Our target is a PqqD family protein of the HPr-rel-A system, from Sphingomonadales. The site centres on a set of beta strands and their connecting loops, where hydrophobic side chains lie among charged ones and a strand edge is open for pairing.

The target sequence is: MRYRAAARDAYVVRPVDDLTLVYHRPSGMTHVVSPAVVAILDLLHERTLGIGEVCEQLAQHHDLDGEGDDIARVVGARLDEMAAMDIIDRIA

We start from this 87-residue minibinder: SLEAREFAKFKEKRERELERELRKLVRKIRKLVREGRYDEEYNRLVREYGDLVAELAILAKAENFEEFERNLRINGKKFTIPKNVFQ

Predicted structure:
């Protein structure tokens, strides 16, 4: 399973303290998300990545807590949440 | 133009007001979460929070009053807030 987001200009990203608003312009939906979701979204604009690739890219730019299997499970859950909210697309 | 300057002034002031109110709401909601209270008061505060976040997101991209008012009418009630986002 891989994931993809639209171009950056399809979104409005607005931090408010430790939470972030993501307005998805095509749907008109505003989502309240954590910084982890924003970091994942930043990787997926016009790119198609699997869970392993997302984890690898996150590790290059962030301090990740935990073991690799636990990180992949958490990231995978976040990707599934983002896809369920239609923030990103699932690509077979 | 004069209208564009007036909108920019409104937008800057309103964004600050919204951010301030959102911070207050998050503190109240998180207090209820710590107390294990997911009752009618919790639901009311989360709904109020959702309304204001949608307004702020729409305002942040808006370039004039007409665009802001139109998008707020169409999309101002369209939001998702994950259950655990306040924990």
């Amino acid at each position: 399973m891989r994931y993809r987001a639209a171009a950056r200009d399809a979104y409005v990203v607005r931090p408010v303290d430790d939470l972030t608003l993501v307005y998805h312009r095509p749907s008109g939906m505003t989502h309240v998300v954590s910084p982890a979701v924003v970091a994942i979204l930043d990787l997926l604009h016009e790119r198609t990545l699997g869970i392993g690739e997302v984890c690898e890219q996150l590790a290059q730019h962030h301090d990740l807590d935990g073991e690799g299997d636990d990180i992949a499970r958490v990231v995978g859950a976040r990707l599934d949440e983002m896809a369920a909210m239609d923030i990103i697309d699932r690509i077979a | 133009s004069l209208e564009a300057r007036e909108f920019a002034k409104f937008k800057e002031k309103r964004e600050r007001e919204l951010e301030r109110e959102l911070r207050k709401l998050v503190r109240k909601i998180r207090k209820l979460v710590r107390e294990g209270r997911y009752d009618e008061e919790y639901n009311r505060l989360v709904r109020e929070y959702g309304d204001l976040v949608a307004e702020l997101a729409i305002l942040a991209k808006a370039e004039n009053f007409e665009e802001f008012e139109r998008n707020l009418r169409i999309n101002g009630k369209k939001f998702t807030i994950p259950k655990n986002v306040f924990q």

The binder lays its second helix across the site, pairs a short strand with the target's Thr30 and Val32, and forms salt bridges from its first helix. Nothing here is measured at the bench: the structures and all effects on binding are computed. Each variant is built on the current lead and compared with it.

## Variant 1: P82Q

We begin in the loop after the binder's strand, where Pro82 only grazes the target's Val32. With glutamine there, the design underperforms in silico by a wide margin.

Gln82 makes a backbone hydrogen bond with target Val32 and rests against Val33 and Met85. But the binder shifts, and its first helix loses contacts with the target's Arg14, Val16 and Asp17, which may outweigh the local gain. The starting design remains the current lead.

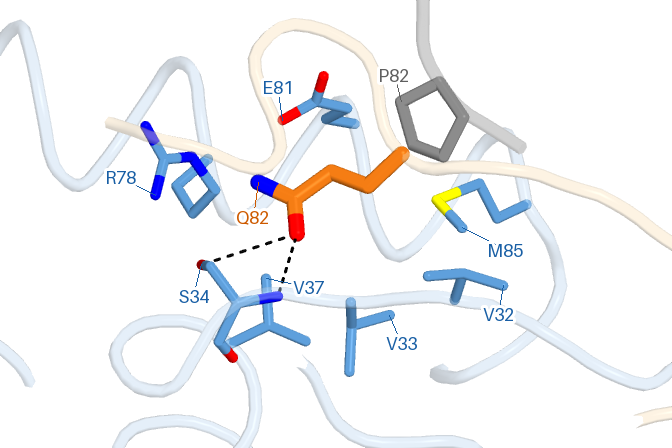
P82Q near target Val32, Val33, Ser34 and Met85, with the old side chain in gray, the new one in orange and target residues in blue. The close-ups each come from a single predicted structure, whose polar contacts are dashed; the discussion ignores those that don't recur across predictions.

## Variant 2: K61A

Lys61, on the binder's second helix, lies against the target's Val12 and Arg25. Replace it with alanine, and the design is predicted to bind far more tightly.

Ala61 keeps the contact with target Val12 and adds Tyr23. The likely explanation is that a positive charge no longer sits beside the positive Arg25, though the smaller size may also help. K61A is carried forward.

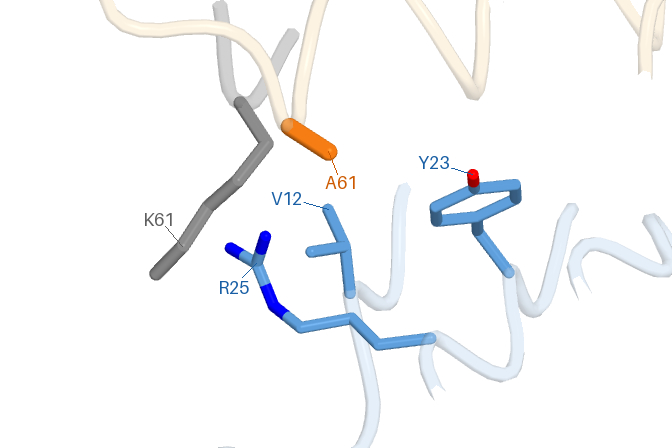
K61A with target Val12, Tyr23 and Arg25.

## Variant 3: A57E

One turn back, binder Ala57 nestles against the target's Tyr23 and Thr30. Glutamate here gives much weaker predicted binding.

Glu57 hydrogen-bonds to target Thr30 but gives up Tyr23, and its neighbours on the helix lose contacts with the target's Leu21 and Val32. A long, charged side chain probably fits poorly in so close a space. We keep alanine.

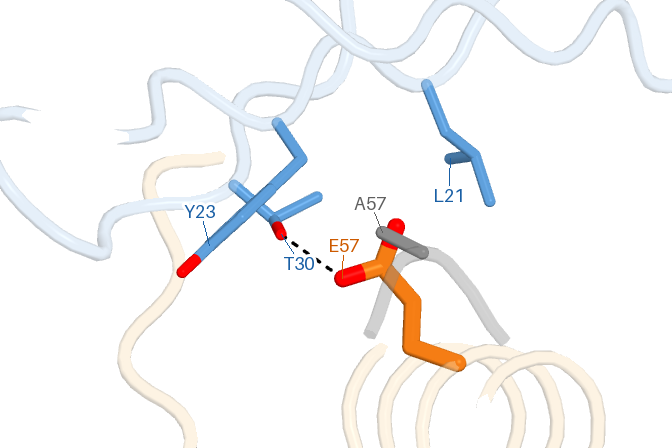
A57E with target Leu21, Tyr23 and Thr30.

## Variant 4: F79Y

On the binder's strand, Phe79 leans on the target's Thr30, and this replacement adds a hydroxyl to its ring. Predicted binding hardly moves. Tyr79 makes the same contact, with no evident partner for the hydroxyl, so phenylalanine stays.

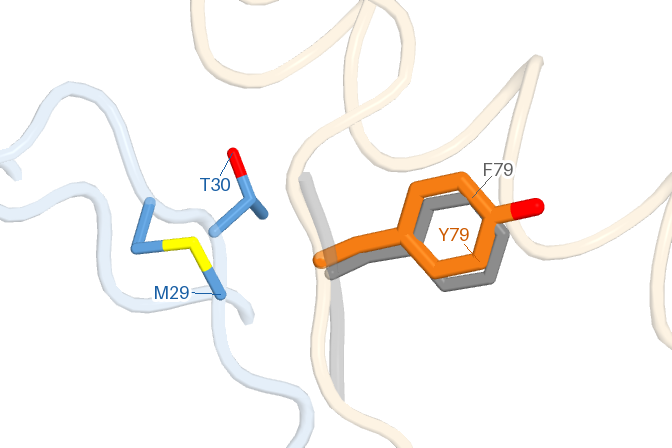
F79Y beside target Met29 and Thr30.

## Variant 5: P82Q

Binder Pro82, still just brushing the target's Val32, is again replaced by glutamine, now with K61A present. This variant outperforms the current lead in silico and takes its place.

Gln82 again bonds to the backbone of target Val32 and touches Val33 and Met85, and it now also hydrogen-bonds to Ser34. Next door, binder Lys83 gains a backbone hydrogen bond to target Glu81. Proline has no backbone NH, so replacing it plausibly extends the strand pairing. Why the opposite result earlier? The backgrounds differ only at position 61, so perhaps removing the lysine lets the binder take up this bond without shifting.

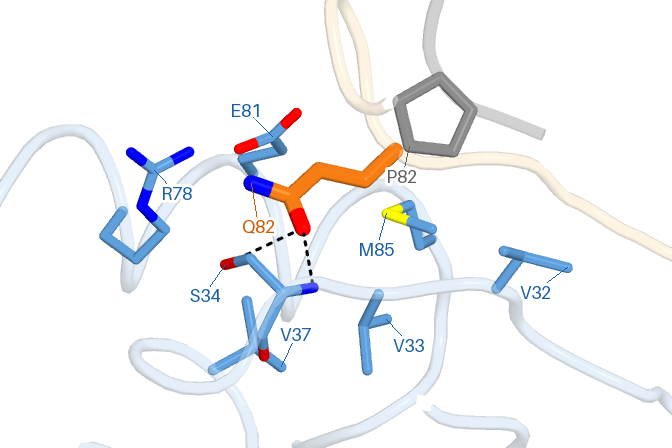
P82Q near target Val32, Val33, Ser34, Glu81 and Met85.

## Variant 6: A54T

Back on the second helix, binder Ala54 makes glancing contact with the target's Thr30. Threonine performs about the same in silico. Although larger, it comes into no firmer contact with Thr30, which probably explains the tie. The current lead stands.

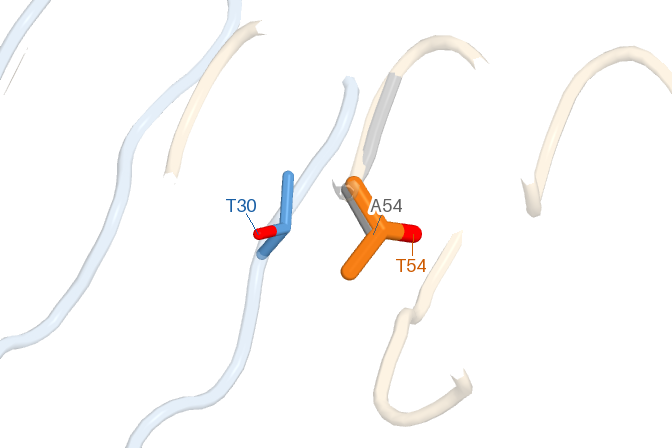
A54T beside target Thr30.

## Variant 7: K13E

Next we reverse the charge of binder Lys13, a first-helix residue with no lasting target contact. The prediction is essentially unchanged. Glu13 also stays clear of the target, presumably too distant for its charge to matter, and is not kept.

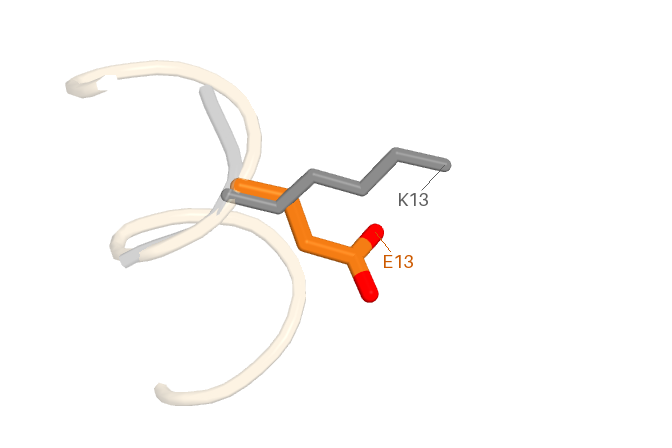
K13E, with no target residue near enough to be drawn.

## Variant 8: F86W

Near the binder's C terminus, Phe86 rests on the target's Leu19. With tryptophan, the design is predicted to bind about as tightly. The larger ring meets the same leucine and seems to find nothing more, so we retain phenylalanine.

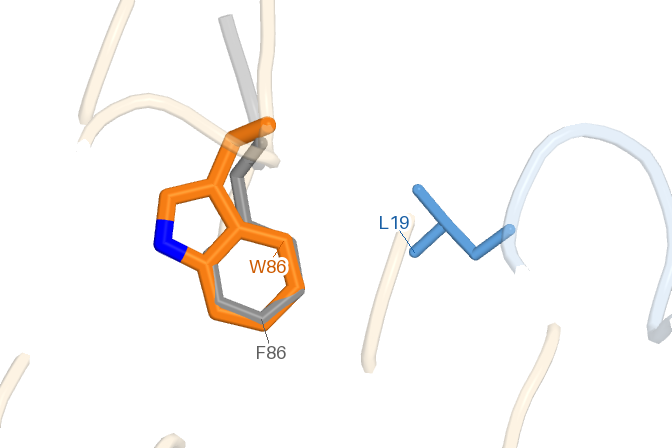
F86W beside target Leu19.

## Variant 9: R23V

Binder Arg23, on the first helix, lies against the target's Asp17 and forms a salt bridge with it. Putting valine here makes no clear difference in silico.

The bridge disappears, while binder Leu22 picks up contact with target Val16. That may compensate, or the bridge may simply be worth little, as is common for charges exposed to water. Arginine stays.

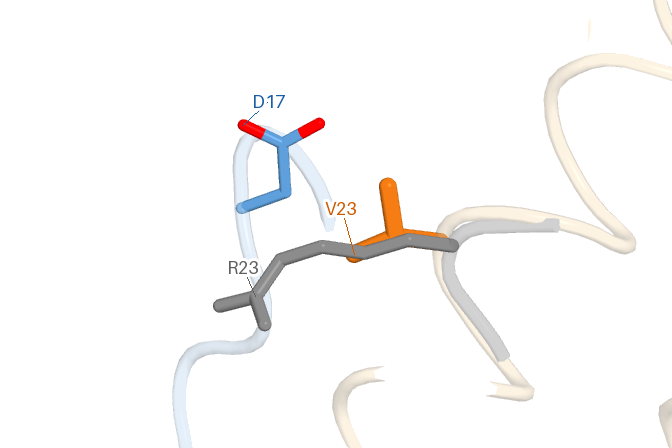
R23V beside target Asp17.

## Variant 10: F86I

We return to binder Phe86, on the target's Leu19, this time with isoleucine. Predicted affinity holds level. Ile86 scarcely reaches the leucine, but binder Val85 now touches target Leu19 and Ser34, possibly covering the loss. The replacement is set aside.

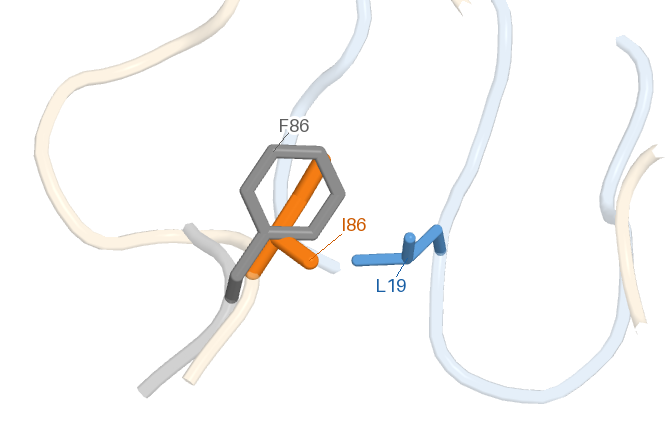
F86I beside target Leu19.

## Variant 11: Y49S

Tyr49, on the binder's second helix, sets its ring against the target's Val32. The serine variant is predicted to bind far more weakly.

The binder adopts a different pose, in which Ser49 touches target Leu21. A small polar side chain cannot cover a valine as a ring does, and that bulk likely helps seat the helix. We keep tyrosine.

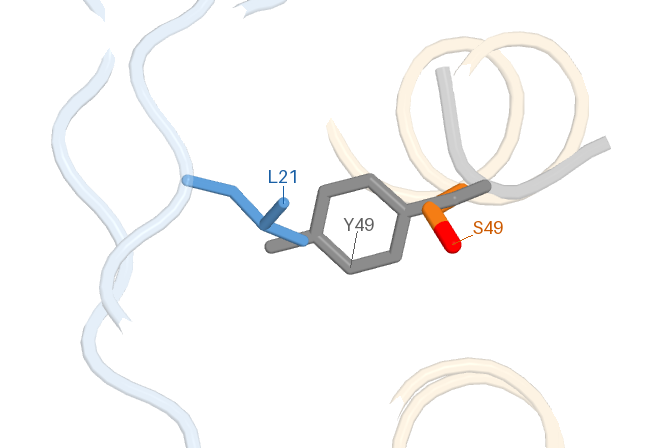
Y49S near target Leu21, with the old binder laid onto the new pose.

## Variant 12: E15G

Binder Glu15 forms a salt bridge from the first helix to the target's Arg14, and glycine removes the side chain altogether. In silico, the two designs are about even. Gly15 has no steady target contact, but binder Glu19 also pairs with Arg14 and may be enough. Glycine is not adopted.

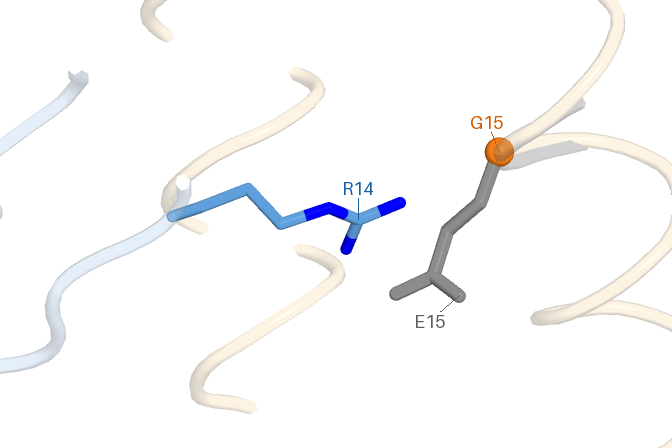
E15G beside target Arg14.

## Variant 13: E15D

Now the same binder Glu15, paired with target Arg14, is shortened to aspartate. This too leaves predicted binding much as it was. Asp15 preserves the bridge, and binder Leu56 gains contact with that arginine. Since keeping and losing the bridge give similar results, it appears to contribute little. The current lead is unchanged.

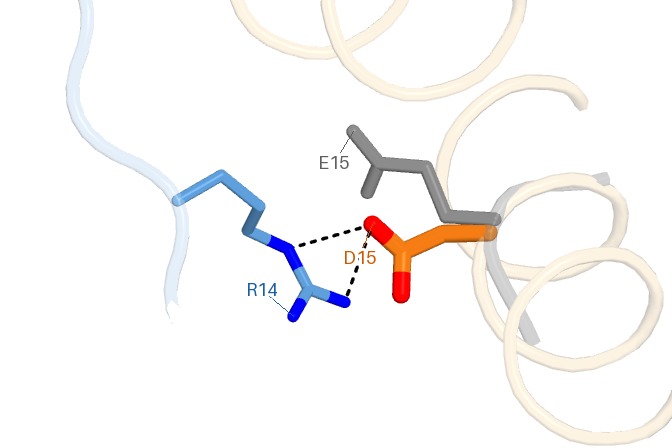
E15D beside target Arg14.

## Variant 14: I58L

Binder Ile58, on the second helix, touches the target's Tyr23. Its isomer leucine roughly matches it in silico. Leu58 meets the same ring, suggesting that either branching pattern serves, although binder Lys78 loses its hydrogen bond to the backbone of target Ser27. Isoleucine remains.

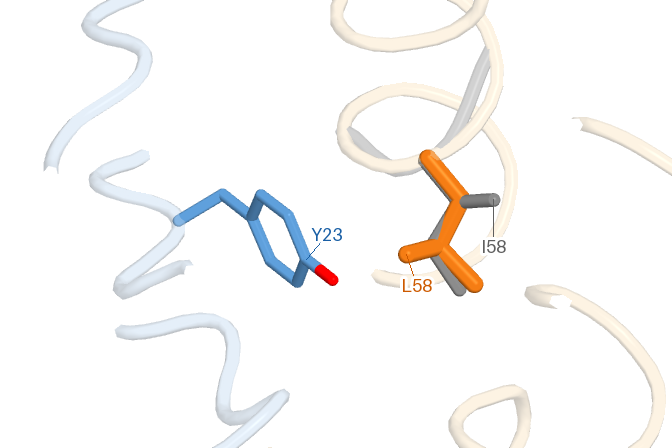
I58L beside target Tyr23.

## Variant 15: K78Y

Lys78, on the binder's strand, hydrogen-bonds to the backbone of target Ser27, lies along Gly28 and Met29, and pairs backbone to backbone with Thr30. Tyrosine brings no appreciable change in predicted binding.

Tyr78 gives up the target's Ser27 and Gly28 but keeps Met29 and the pairing with Thr30. The backbone may therefore matter more here than the side chain. We stay with lysine.

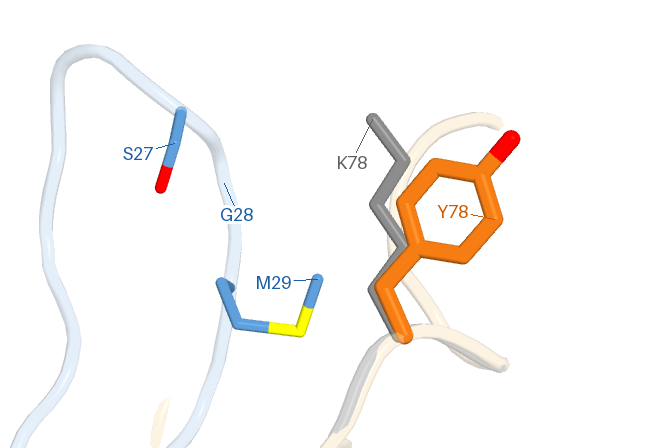
K78Y with target Ser27, Gly28 and Met29.

## Variant 16: Q82Y

Binder Gln82 bonds to the target's Val32 backbone and to Ser34, and touches Val33 and Met85. With tyrosine in its place, the variant runs level with the current lead in silico.

Tyr82 keeps the backbone bond and spreads onto the target's His31, Val37, Glu81 and Met82. It loses the bonds to target Ser34, and hydrogen-bonds to His31 while binder Thr80 ceases to. These exchanges may cancel, and glutamine is retained.

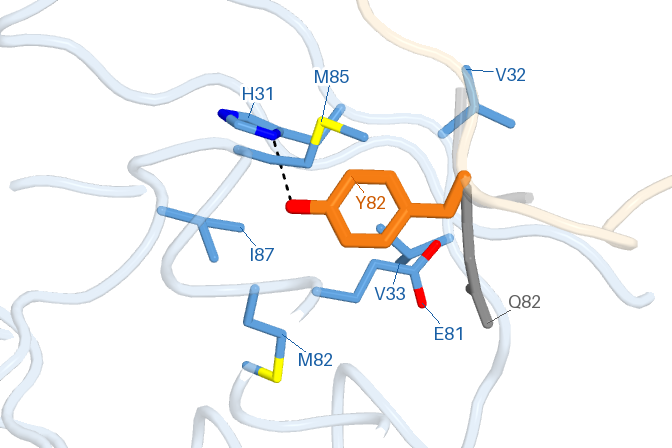
Q82Y among target His31, Val32, Val33, Glu81, Met82 and Met85.

## Variant 17: Q82L

What about leucine for binder Gln82, with its contacts to target Val32, Val33, Ser34 and Met85? Computed binding is again about equal, and glutamine stays.

Leu82 trades the bonds to target Ser34 for contact with Val37, Arg78 and Glu81. Glutamine, tyrosine and leucine all make the backbone bond to Val32, which points to that bond as their shared advantage over proline in this background.

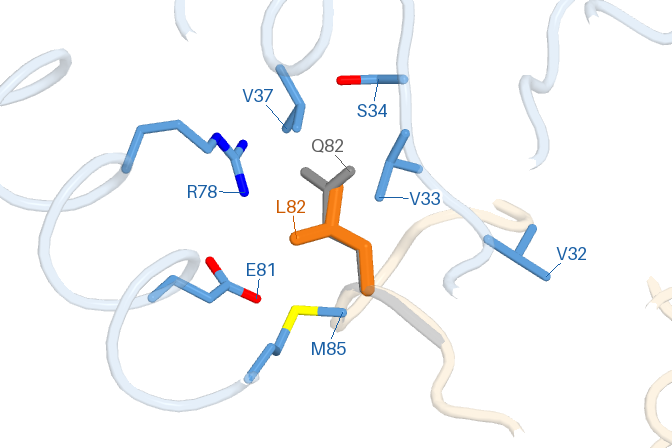
Q82L among target Val32, Val33, Val37, Arg78, Glu81 and Met85.

## Variant 18: Y49F

Here binder Tyr49, resting on the target's Val32, loses its hydroxyl. The variant neither outperforms nor underperforms in silico.

Phe49 holds on to target Val32 and adds Leu19, which binder Phe86 releases. Taken with the serine result, this suggests that the ring matters and the hydroxyl is dispensable. The current lead keeps tyrosine.

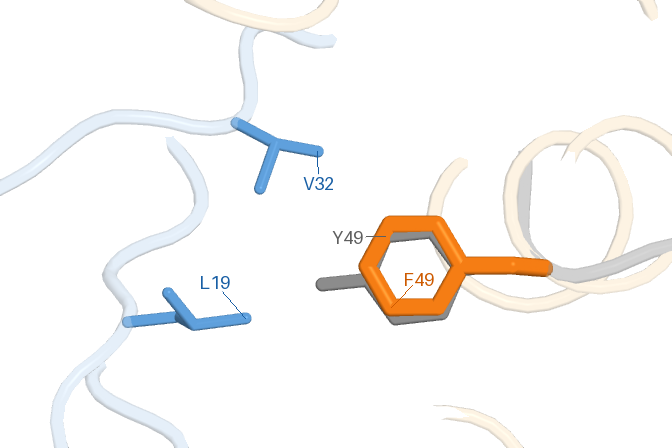
Y49F with target Leu19 and Val32.

## Variant 19: A60L

Binder Ala60, on the second helix, only skims the target's Val12 and Arg14. Enlarging it to leucine leaves predicted affinity about where it is.

Leu60 settles against target Val12, Arg14 and Leu21, and nearby hydrophobic contact increases. Meanwhile, binder Arg23 loses its bridge to target Asp17, and binder Lys78 its contact with target Gly28. The contacts do not clearly explain why the extra packing brings no gain. Alanine stays.

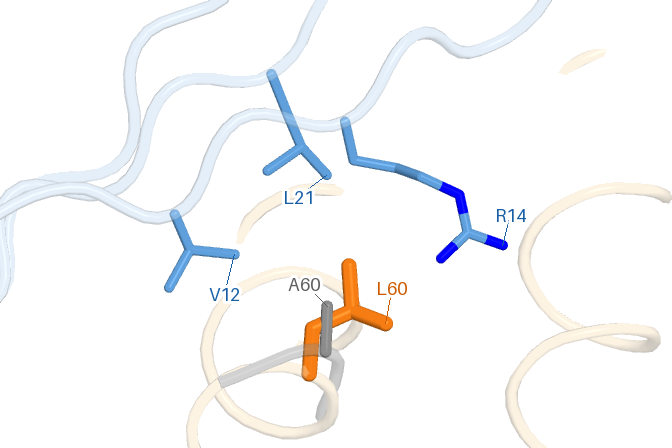
A60L with target Val12, Arg14 and Leu21.

## What this target wants

The best design overall is variant 5, carrying K61A+P82Q, and it is predicted to bind far more tightly than the start.

Its sequence is: SLEAREFAKFKEKRERELERELRKLVRKIRKLVREGRYDEEYNRLVREYGDLVAELAILAAAENFEEFERNLRINGKKFTIQKNVFQ

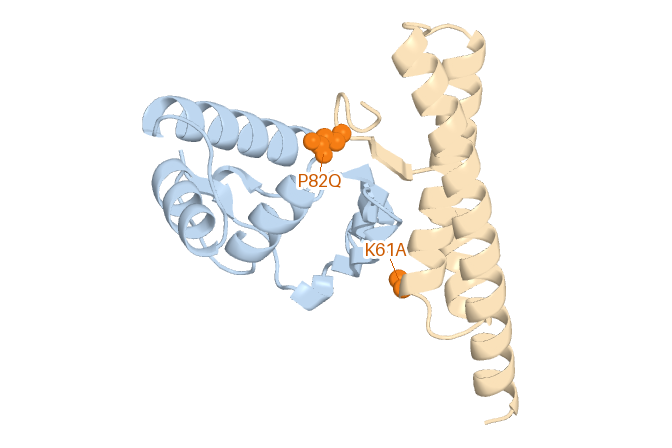
The whole final complex, with the target in pale blue, the binder in pale orange and the side chains of K61A+P82Q as orange spheres.

The predictions favor a hydrophobic helix face, here binder positions 49, 53, 56, 57, 58 and 61, laid over the target's Val12, Leu21, Tyr23, Thr30 and Val32. They favor an aromatic ring at 49 and small, uncharged alanines at 57 and 61, while 58 accepts isoleucine or leucine.

They also favor a binder strand whose backbone, at 78 and 80, pairs with the target's Thr30 and Val32. With alanine at 61, that pairing is best continued by a residue at 82 that offers a backbone NH, and glutamine, tyrosine and leucine do about equally well. The salt bridges from binder positions 15 and 23 each appear dispensable, and positions 13, 54, 60, 78, 79 and 86 tolerate the replacements tried.

What the predictions advise against is lysine at binder position 61 beside the target's Arg25, glutamate in the close quarters at 57, and a small polar residue such as serine at 49. They also caution against judging a replacement by its local contacts alone, since a new hydrogen bond seems to pay only when the rest of the binder stays seated.